# Fitting a helical minibinder to a putative pre-16S rRNA nuclease

A surface that mixes exposed hydrophobic side chains with charged groups and open backbone poses a double problem: a binder must cover the nonpolar parts without stranding polar atoms away from water. The site considered here, on a bacterial putative pre-16S rRNA nuclease, is such a surface. All structures and binding outcomes below are computed predictions, not measurements.

Target sequence: MKLLGIDYGSKRVGIAFSDENGEFAIPKTVLNFSKNLLKEVIDLAKEKDIKEIVMGESKNYNGEANTILKESLKFKTELEKEGYIVHLEPEFMTSANAERFQGKNDMIDASAAALILQSFLDKRNVKR

Starting binder, 83 residues: PSEEERYEALAEQLLGDLLDAAKAVSRAASSQAEKRRVYKAFADIVVGIYSMNLEQLQELDRRTKGLGPAARFKAMQEFVAAQ

Computed backbone of the complex, before any changes:
Amino acid sequence: MKLLGIDYGSKRVGIAFSDENGEFAIPKTVLNFSKNLLKEVIDLAKEKDIKEIVMGESKNYNGEANTILKESLKFKTELEKEGYIVHLEPEFMTSANAERFQGKNDMIDASAAALILQSFLDKRNVKR
Amino acid sequence: PSEEERYEALAEQLLGDLLDAAKAVSRAASSQAEKRRVYKAFADIVVGIYSMNLEQLQELDRRTKGLGPAARFKAMQEFVAAQ
């Protein structure tokens, strides 16, 4: 059962997929913010027959984080209107991982999305 | 085949090998904390592979070919960290 993970960041949007069994989160790609973002995400989800999406939920530490949270919740609502089940997952470690690869790899945001998705999968798989 | 095609095929092969190795190591882990370290290392290796050129991927393949899952995962992790 494949899931899609989203890091709805301030600059770019990181994307990850799970494997077929929902065990491992795999970094996939990075998308730019644009008016086509919703369509791009839906196209990726359709390509892999994904029905469940996990989005990161930033802890609010600053006023800017509040703005990003509001925009991500609007995006969540838009996905739900398209028929997707959307889960929110707290983000605790994404900035530390981004620093590790800073300046060497545009895939850093995809790694962050994978860690968000993996955190959700860990919780789901323990309950099973 | 073009250099780009060779890159893509080798990267795909190595990512599949990595996923298989990570699953085996994760299933053998004795605690959730150990599993999470495997998941994090896996994600770092994936990102690292996409940072490599074809020569680096060929060297990674040579160093990890024929290894069992645990040895392969460790070797991939060490190789990526050294780049």

Each variant is made from, and compared with, the best design so far, called the parent. Residues belong to the binder unless identified as the target's.

## 1. F42->M

F42, in helix 2, rests against target F24 and I26. The modeled complex suggests that F42->M loosens binding relative to the parent. No reliable pose emerges, but a flexible methionine may cover these hydrophobic residues less well than a flat ring.

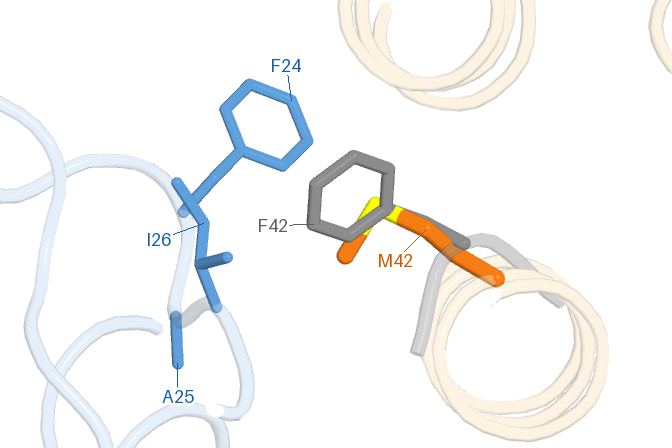
F42->M, with the old side chain in gray, the new one in orange, and target F24, A25 and I26 in blue. Each close-up shows one of several predicted models, with close polar atoms joined by dashes; the text follows the consensus of the predictions, so the two can differ.

## 2. L19->F/F42->Y

L19, in helix 1, meets target F24, which F42 also touches along with target I26. With the parent as the baseline, L19->F/F42->Y sharply lowers predicted affinity. The binder cannot be placed with confidence. Crowding around target F24 is plausible, though neither replacement can be blamed individually.

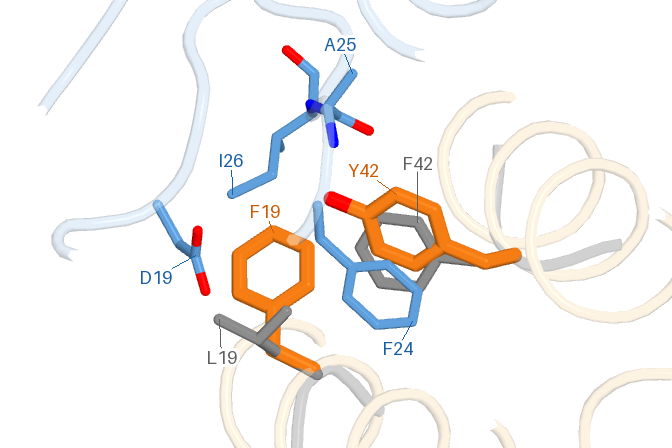
L19->F/F42->Y laid onto the parent's pose, with target D19, F24, A25 and I26.

## 3. F42->W

Tryptophan enlarges the ring that lies against target F24 and I26. The thing to know about F42->W is that it is predicted to weaken the interaction. The geometry is uncertain, but aromatic character alone seems insufficient, perhaps because the double ring is too large.

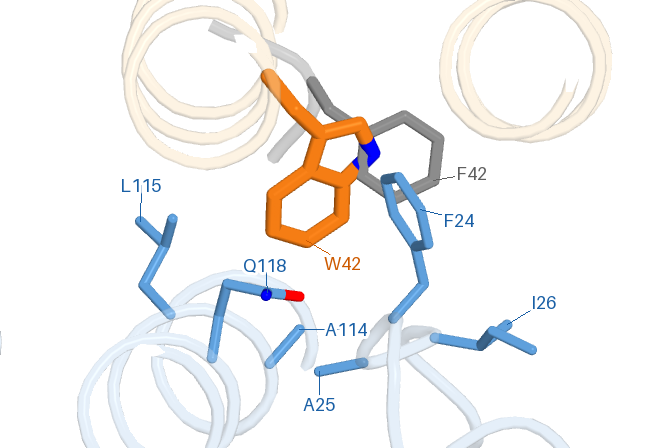
F42->W with target F24, I26, A114, L115 and Q118.

## 4. Q32->P

Q32, early in helix 2, only grazes target D122 and V126. Set against the parent, Q32->P is predicted to be about equivalent and is not kept. Proline makes no persistent target contact. There is probably little to lose here, and helices often tolerate proline near their start.

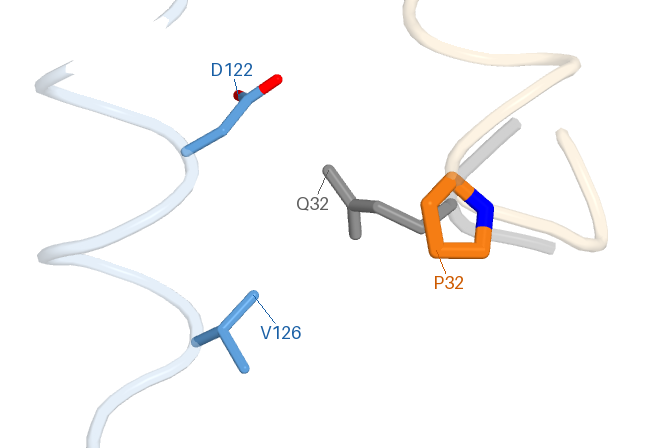
Q32->P with target D122 and V126.

## 5. Y39->V

Y39, in helix 2, spans target F24, Q118 and D122. As a result of Y39->V, predicted affinity decreases. There is no dependable pose to inspect, but valine is probably too short to bridge the target loop and helix that carry these residues.

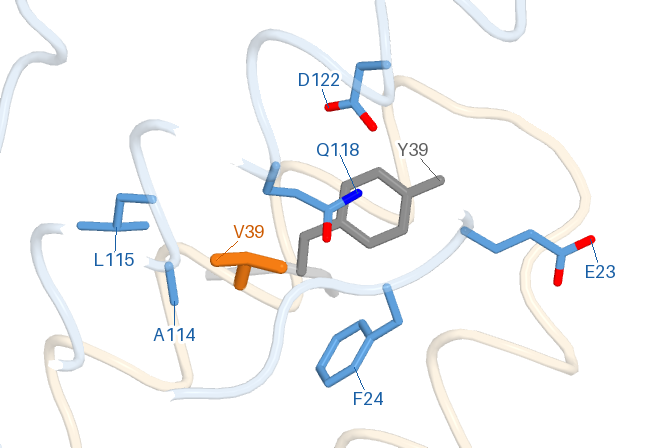
Y39->V with target F24, L115, Q118 and D122.

## 6. F42->I

Isoleucine puts a branched aliphatic group in place of the ring touching target F24 and I26. All told, the F42->I variant is expected to bind more weakly. Its placement is unresolved, though the result suggests that shape matters here as well as hydrophobicity.

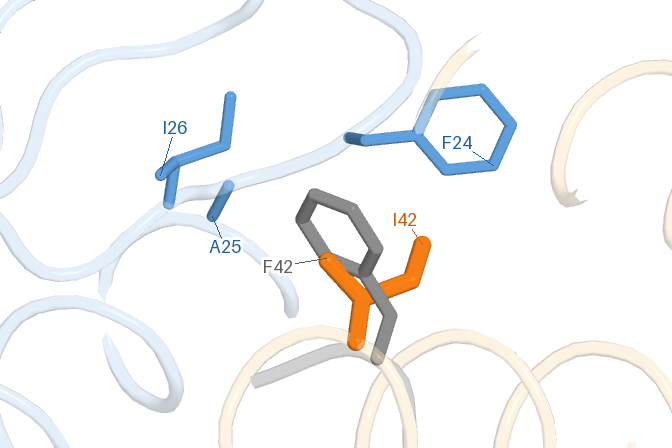
F42->I with target F24, A25 and I26.

## 7. Y50->R

Y50, in helix 2, leans on target M107. The modeled complex suggests that Y50->R tightens binding, and this variant becomes the parent. Arginine forms hydrogen bonds to the backbone of target P27 and K28. Its long side chain ends in hydrogen bond donors, which likely suit the exposed carbonyl oxygens of this strand.

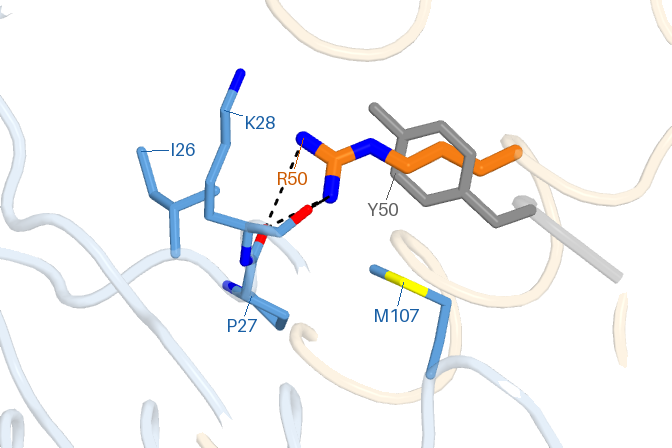
Y50->R with target I26, P27, K28 and M107.

## 8. S26->M

S26, in helix 1, makes glancing contact with target F24. Relative to the parent, S26->M greatly lowers computed affinity. Methionine does press against target F24, but the binder shifts. Y39 leaves target D122 for target A25, A114 and L115, and A43 loses target S111. The larger side chain apparently fits only by displacing the rest of the interface.

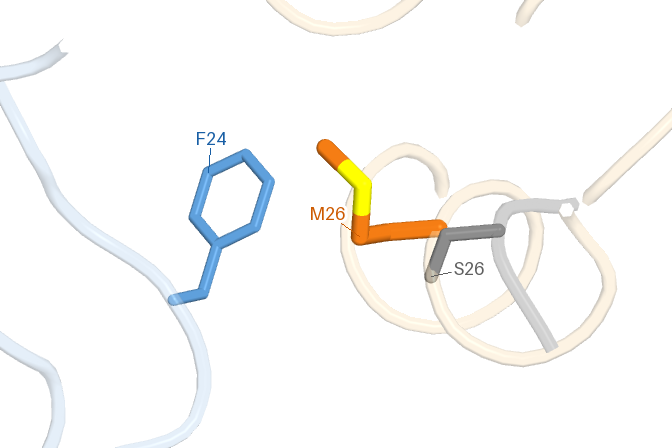
S26->M with target F24.

## 9. Y39->T

In this parent, Y39 contacts target F24, Q118 and D122 and forms a hydrogen bond to the last. The main point about Y39->T is that it greatly weakens the predicted interaction. Threonine touches target L115 and Q118 but misses target F24, while V46 and R50 lose their hold on target P27. Like valine, it seems to lack the necessary reach.

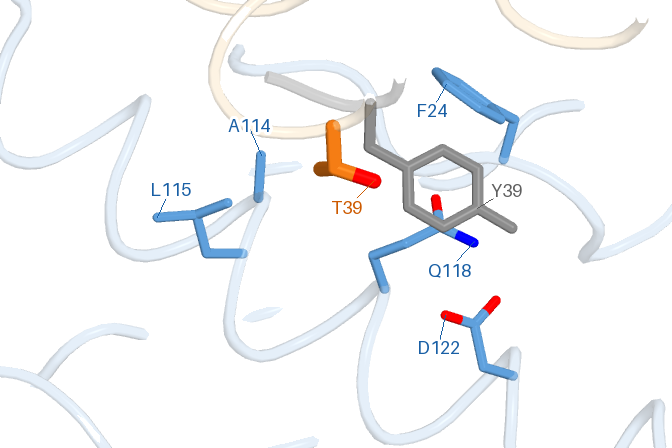
Y39->T with target F24, L115, Q118 and D122.

## 10. Y39->F

Phenylalanine keeps the ring that meets target F24 and Q118 but lacks the hydroxyl that bonds to target D122. Compared with the parent, Y39->F comes out about equal in predicted binding, so tyrosine stays. F39 nestles against target F24, A25, A114, L115 and Q118, and K23 gains a salt bridge to target E23, although some other contacts lapse. Read alongside valine and threonine, this suggests that the ring matters more than the hydroxyl.

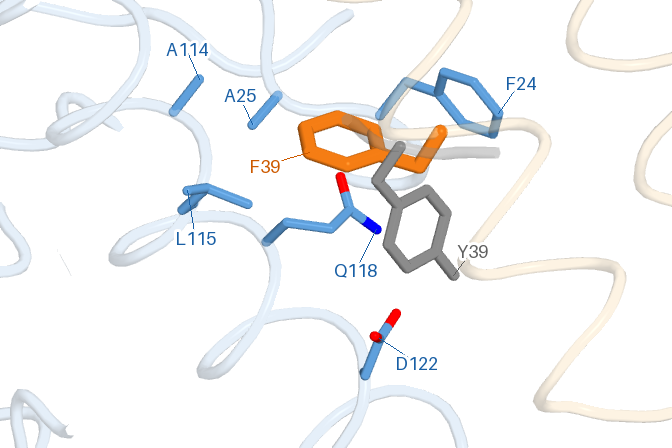
Y39->F with target F24, A25, A114, L115, Q118 and D122.

## 11. L19->Y

L19 lies against target F24 and I26. With L19->Y, modeled affinity falls. Tyrosine keeps target F24 and forms a hydrogen bond to target D19, and S51 gains one to target N105. However, Q32 and Y39 lose their bonds to target D122, as does R50 to target P27. Accommodating the ring probably costs more than the new bonds return.

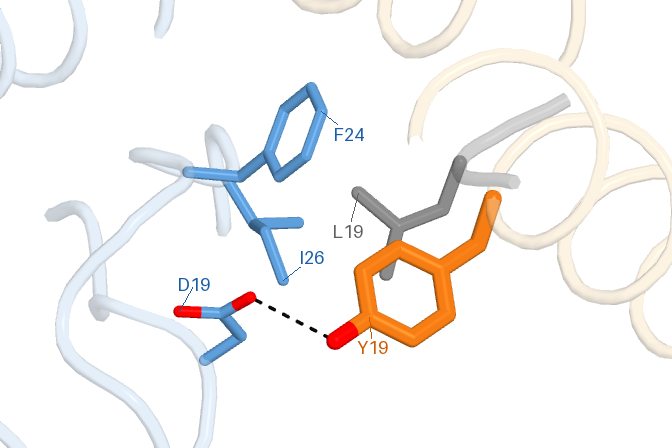
L19->Y with target D19, F24 and I26.

## 12. L19->F/A43->Q

L19 covers target F24 and I26, while A43, in helix 2, sits against target P27 and S111. Overall, the L19->F/A43->Q variant is predicted to bind far more weakly. No trustworthy pose results. Both replacements add bulk where the proteins already meet, so crowding is a reasonable guess, but their effects cannot be separated.

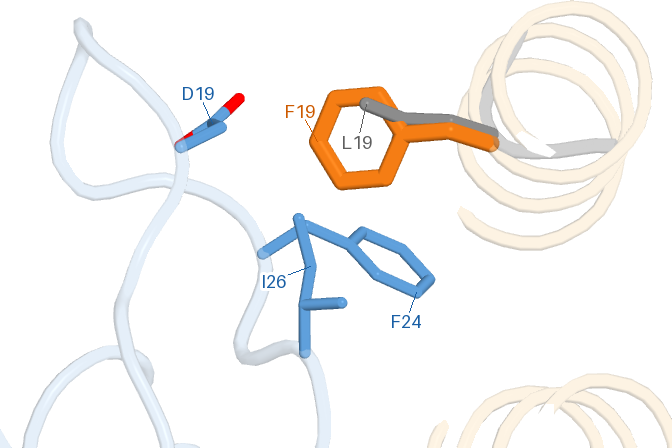
L19->F laid onto the parent's pose, with target D19, F24 and I26.

## 13. L15->I

L15, in helix 1, has no lasting contact with the target. The modeled complex indicates that L15->I tightens binding, and the replacement is carried forward. Isoleucine only brushes target I26, which hardly explains the gain. Elsewhere, E12 forms a salt bridge with target K28 and V47 reaches target P27, while hydrogen bonds to target D122 disappear and R50 nears the like charge of target K28. The benefit may come indirectly, from a small adjustment in helix packing.

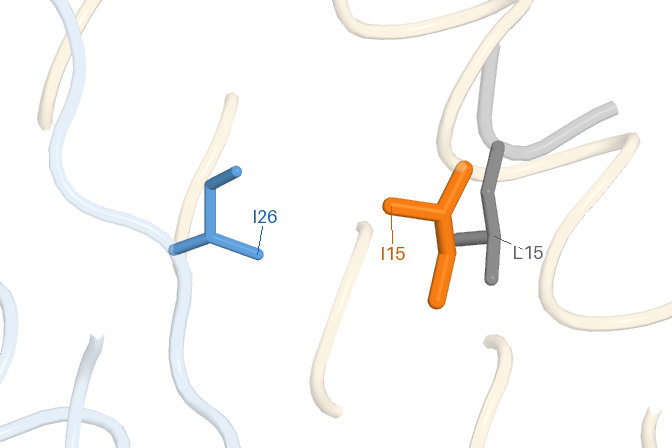
L15->I with target I26.

## 14. K40->L/S51->Q

In helix 2, K40 lightly touches target L115, and S51 forms a hydrogen bond to target N105. With the parent as the baseline, K40->L/S51->Q raises predicted affinity, and both replacements are kept. L40 rests on target R100. Q51 retains the hydrogen bond and adds packing against target N105 and M107, while Y39 now bonds to the backbone of target A25. Removing a positive charge near an arginine may help, as may glutamine's longer reach, but neither is tested alone.

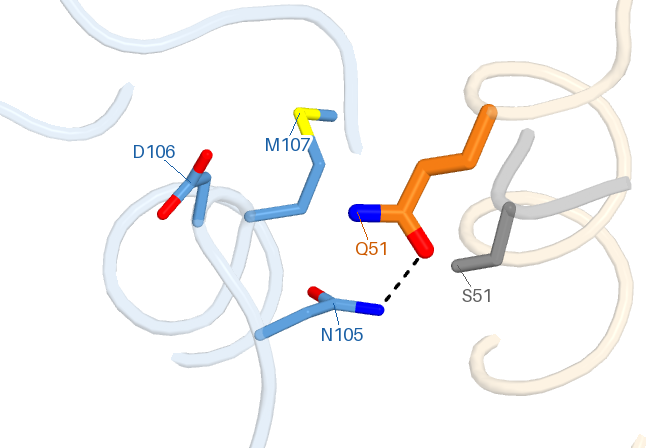
S51->Q with target N105, D106 and M107.

## 15. F42->L

F42 still contacts target F24 and I26 in the new parent. What matters about F42->L is that it is predicted to weaken the interaction severely. Leucine touches the same residues, yet A22 loses target F24, E12 loses its salt bridge, and Y39 switches its hydrogen bond from target A25 to target D122. The ring's shape seemingly helps position both helices, so keeping the same neighbors is not enough.

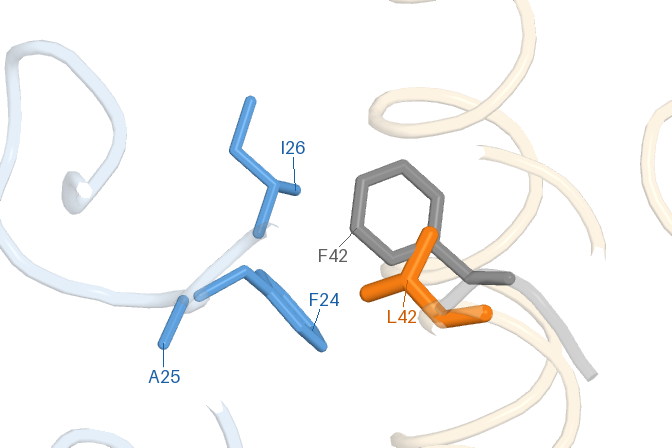
F42->L with target F24, A25 and I26.

## 16. K23->N

K23, in helix 1, lies along target F24 and forms salt bridges with target D19 and E23. As a result of K23->N, expected affinity decreases. Asparagine retains only the contact with target F24. Being short and neutral, it presumably cannot complement this acidic loop as lysine does.

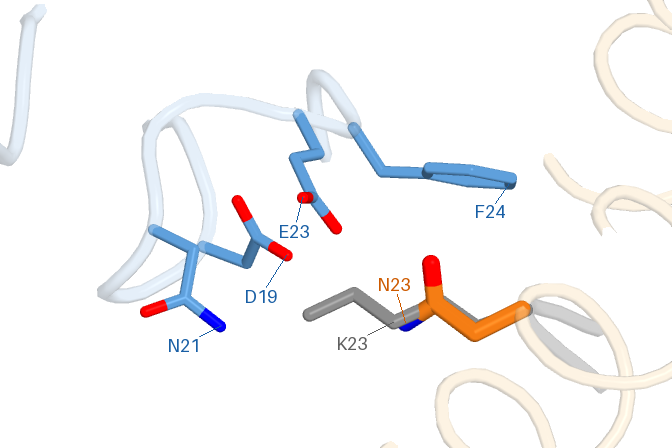
K23->N with target D19, N21, E23 and F24.

## 17. R50->D

R50 bonds to the backbone of target P27 and contacts target M107 and the similarly charged target K28. Following R50->D, predicted affinity drops steeply. Aspartate merely skims target M107, the E12 salt bridge is lost, and Y39 leaves target A25. Although opposite in charge to the target lysine, aspartate is short and cannot donate a hydrogen bond to a carbonyl, which probably matters more.

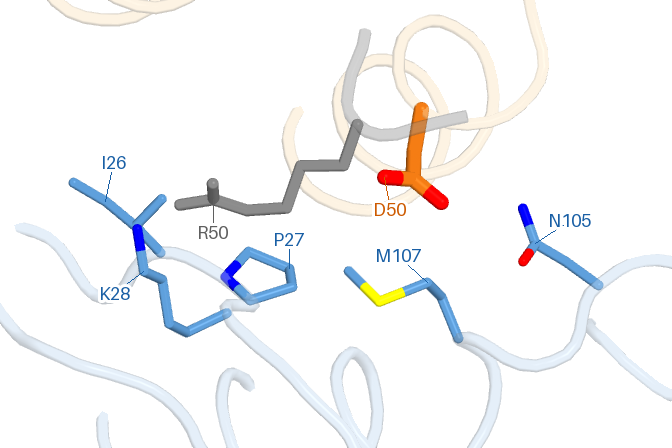
R50->D with target P27, K28, N105 and M107.

## 18. V46->L

V46, in helix 2, fits against the strand at target I26 and P27. All told, the V46->L variant is computed to bind much more weakly. Leucine keeps only target P27, and the binder moves, separating E12 from target K28 and breaking the bond from Y39 to target A25. New contacts form elsewhere, but the longer side chain likely acts as a wedge in a closely packed spot.

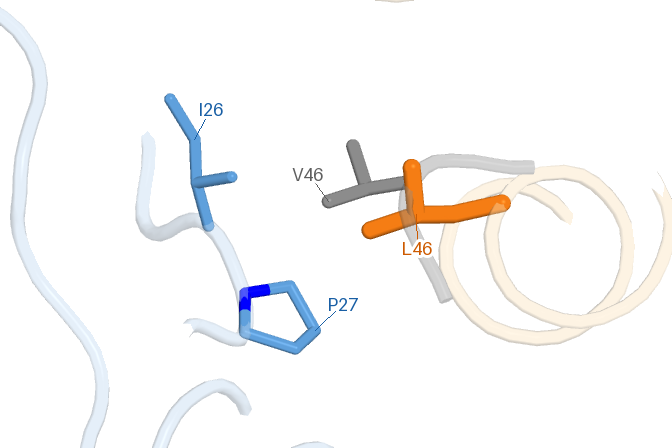
V46->L with target I26 and P27.

## 19. F42->Y

Tyrosine adds a hydroxyl to the ring that contacts target F24 and I26. The modeled complex suggests that F42->Y loosens binding greatly. Y42 keeps target F24, but both it and V46 lose target I26, V47 loses target M107, and the E12 salt bridge breaks. The hydroxyl probably finds neither room nor a polar partner. It may also have contributed to the loss in variant 2, which has a different parent.

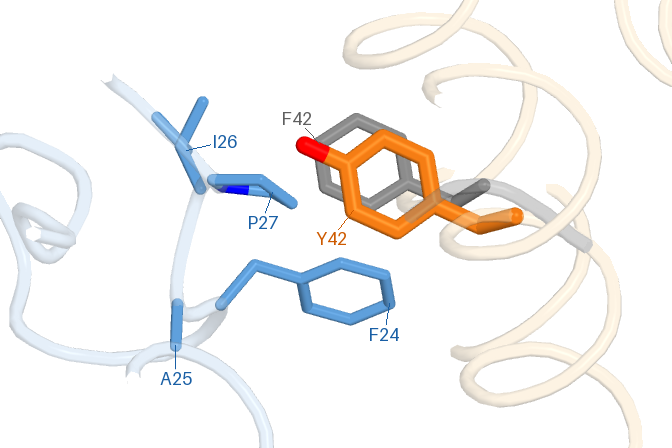
F42->Y with target F24, A25, I26 and P27.

## The resulting design

The best design overall is variant 14, which carries L15->I/K40->L/Y50->R/S51->Q. It is predicted to bind far better than the start, with a confidently modeled interface.

Final sequence: PSEEERYEALAEQLIGDLLDAAKAVSRAASSQAEKRRVYLAFADIVVGIRQMNLEQLQELDRRTKGLGPAARFKAMQEFVAAQ

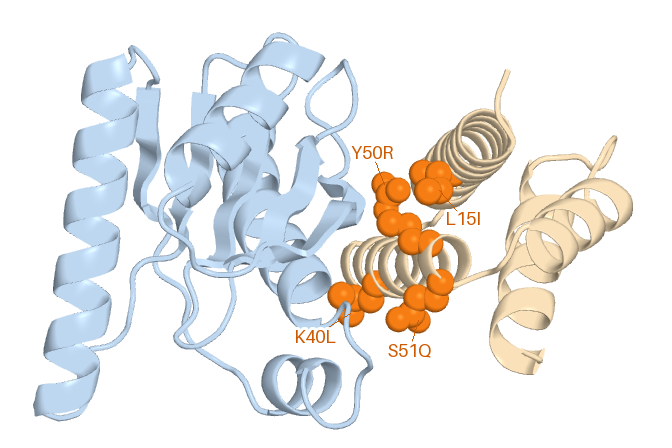
The whole final complex, with the target in pale blue, the binder in pale orange, and side chains that differ from the start as orange spheres.

## What this target wants from a binder

The predictions favor a closely fitted hydrophobic center over target F24, I26 and P27. Phenylalanine at position 42 outranks methionine, tryptophan, isoleucine, leucine and tyrosine. Position 39 appears to need an aromatic ring that reaches from target F24 to target Q118, with the hydroxyl optional. Around these rings, the preferred residues are modest in size: leucine at 19, serine at 26 and valine at 46. Isoleucine is favored over leucine at 15, for reasons the contacts leave unclear.

At the rim, the predictions favor long polar side chains that reach specific partners: lysine at 23 for target D19 and E23, and arginine at 50 for the backbone of target P27. Leucine at 40 and glutamine at 51 are favored as a pair. The final model also has salt bridges from E12 to target K28 and from D44 to target R100, though no variant tests them directly.

The changes to avoid, according to the predictions, are added bulk at 19, 26 or 46, short branched residues at 39, a different shape at 42, and a short neutral residue at 23 or an acidic one at 50. A new local contact appears worthwhile only when the rest of the interface can accommodate it.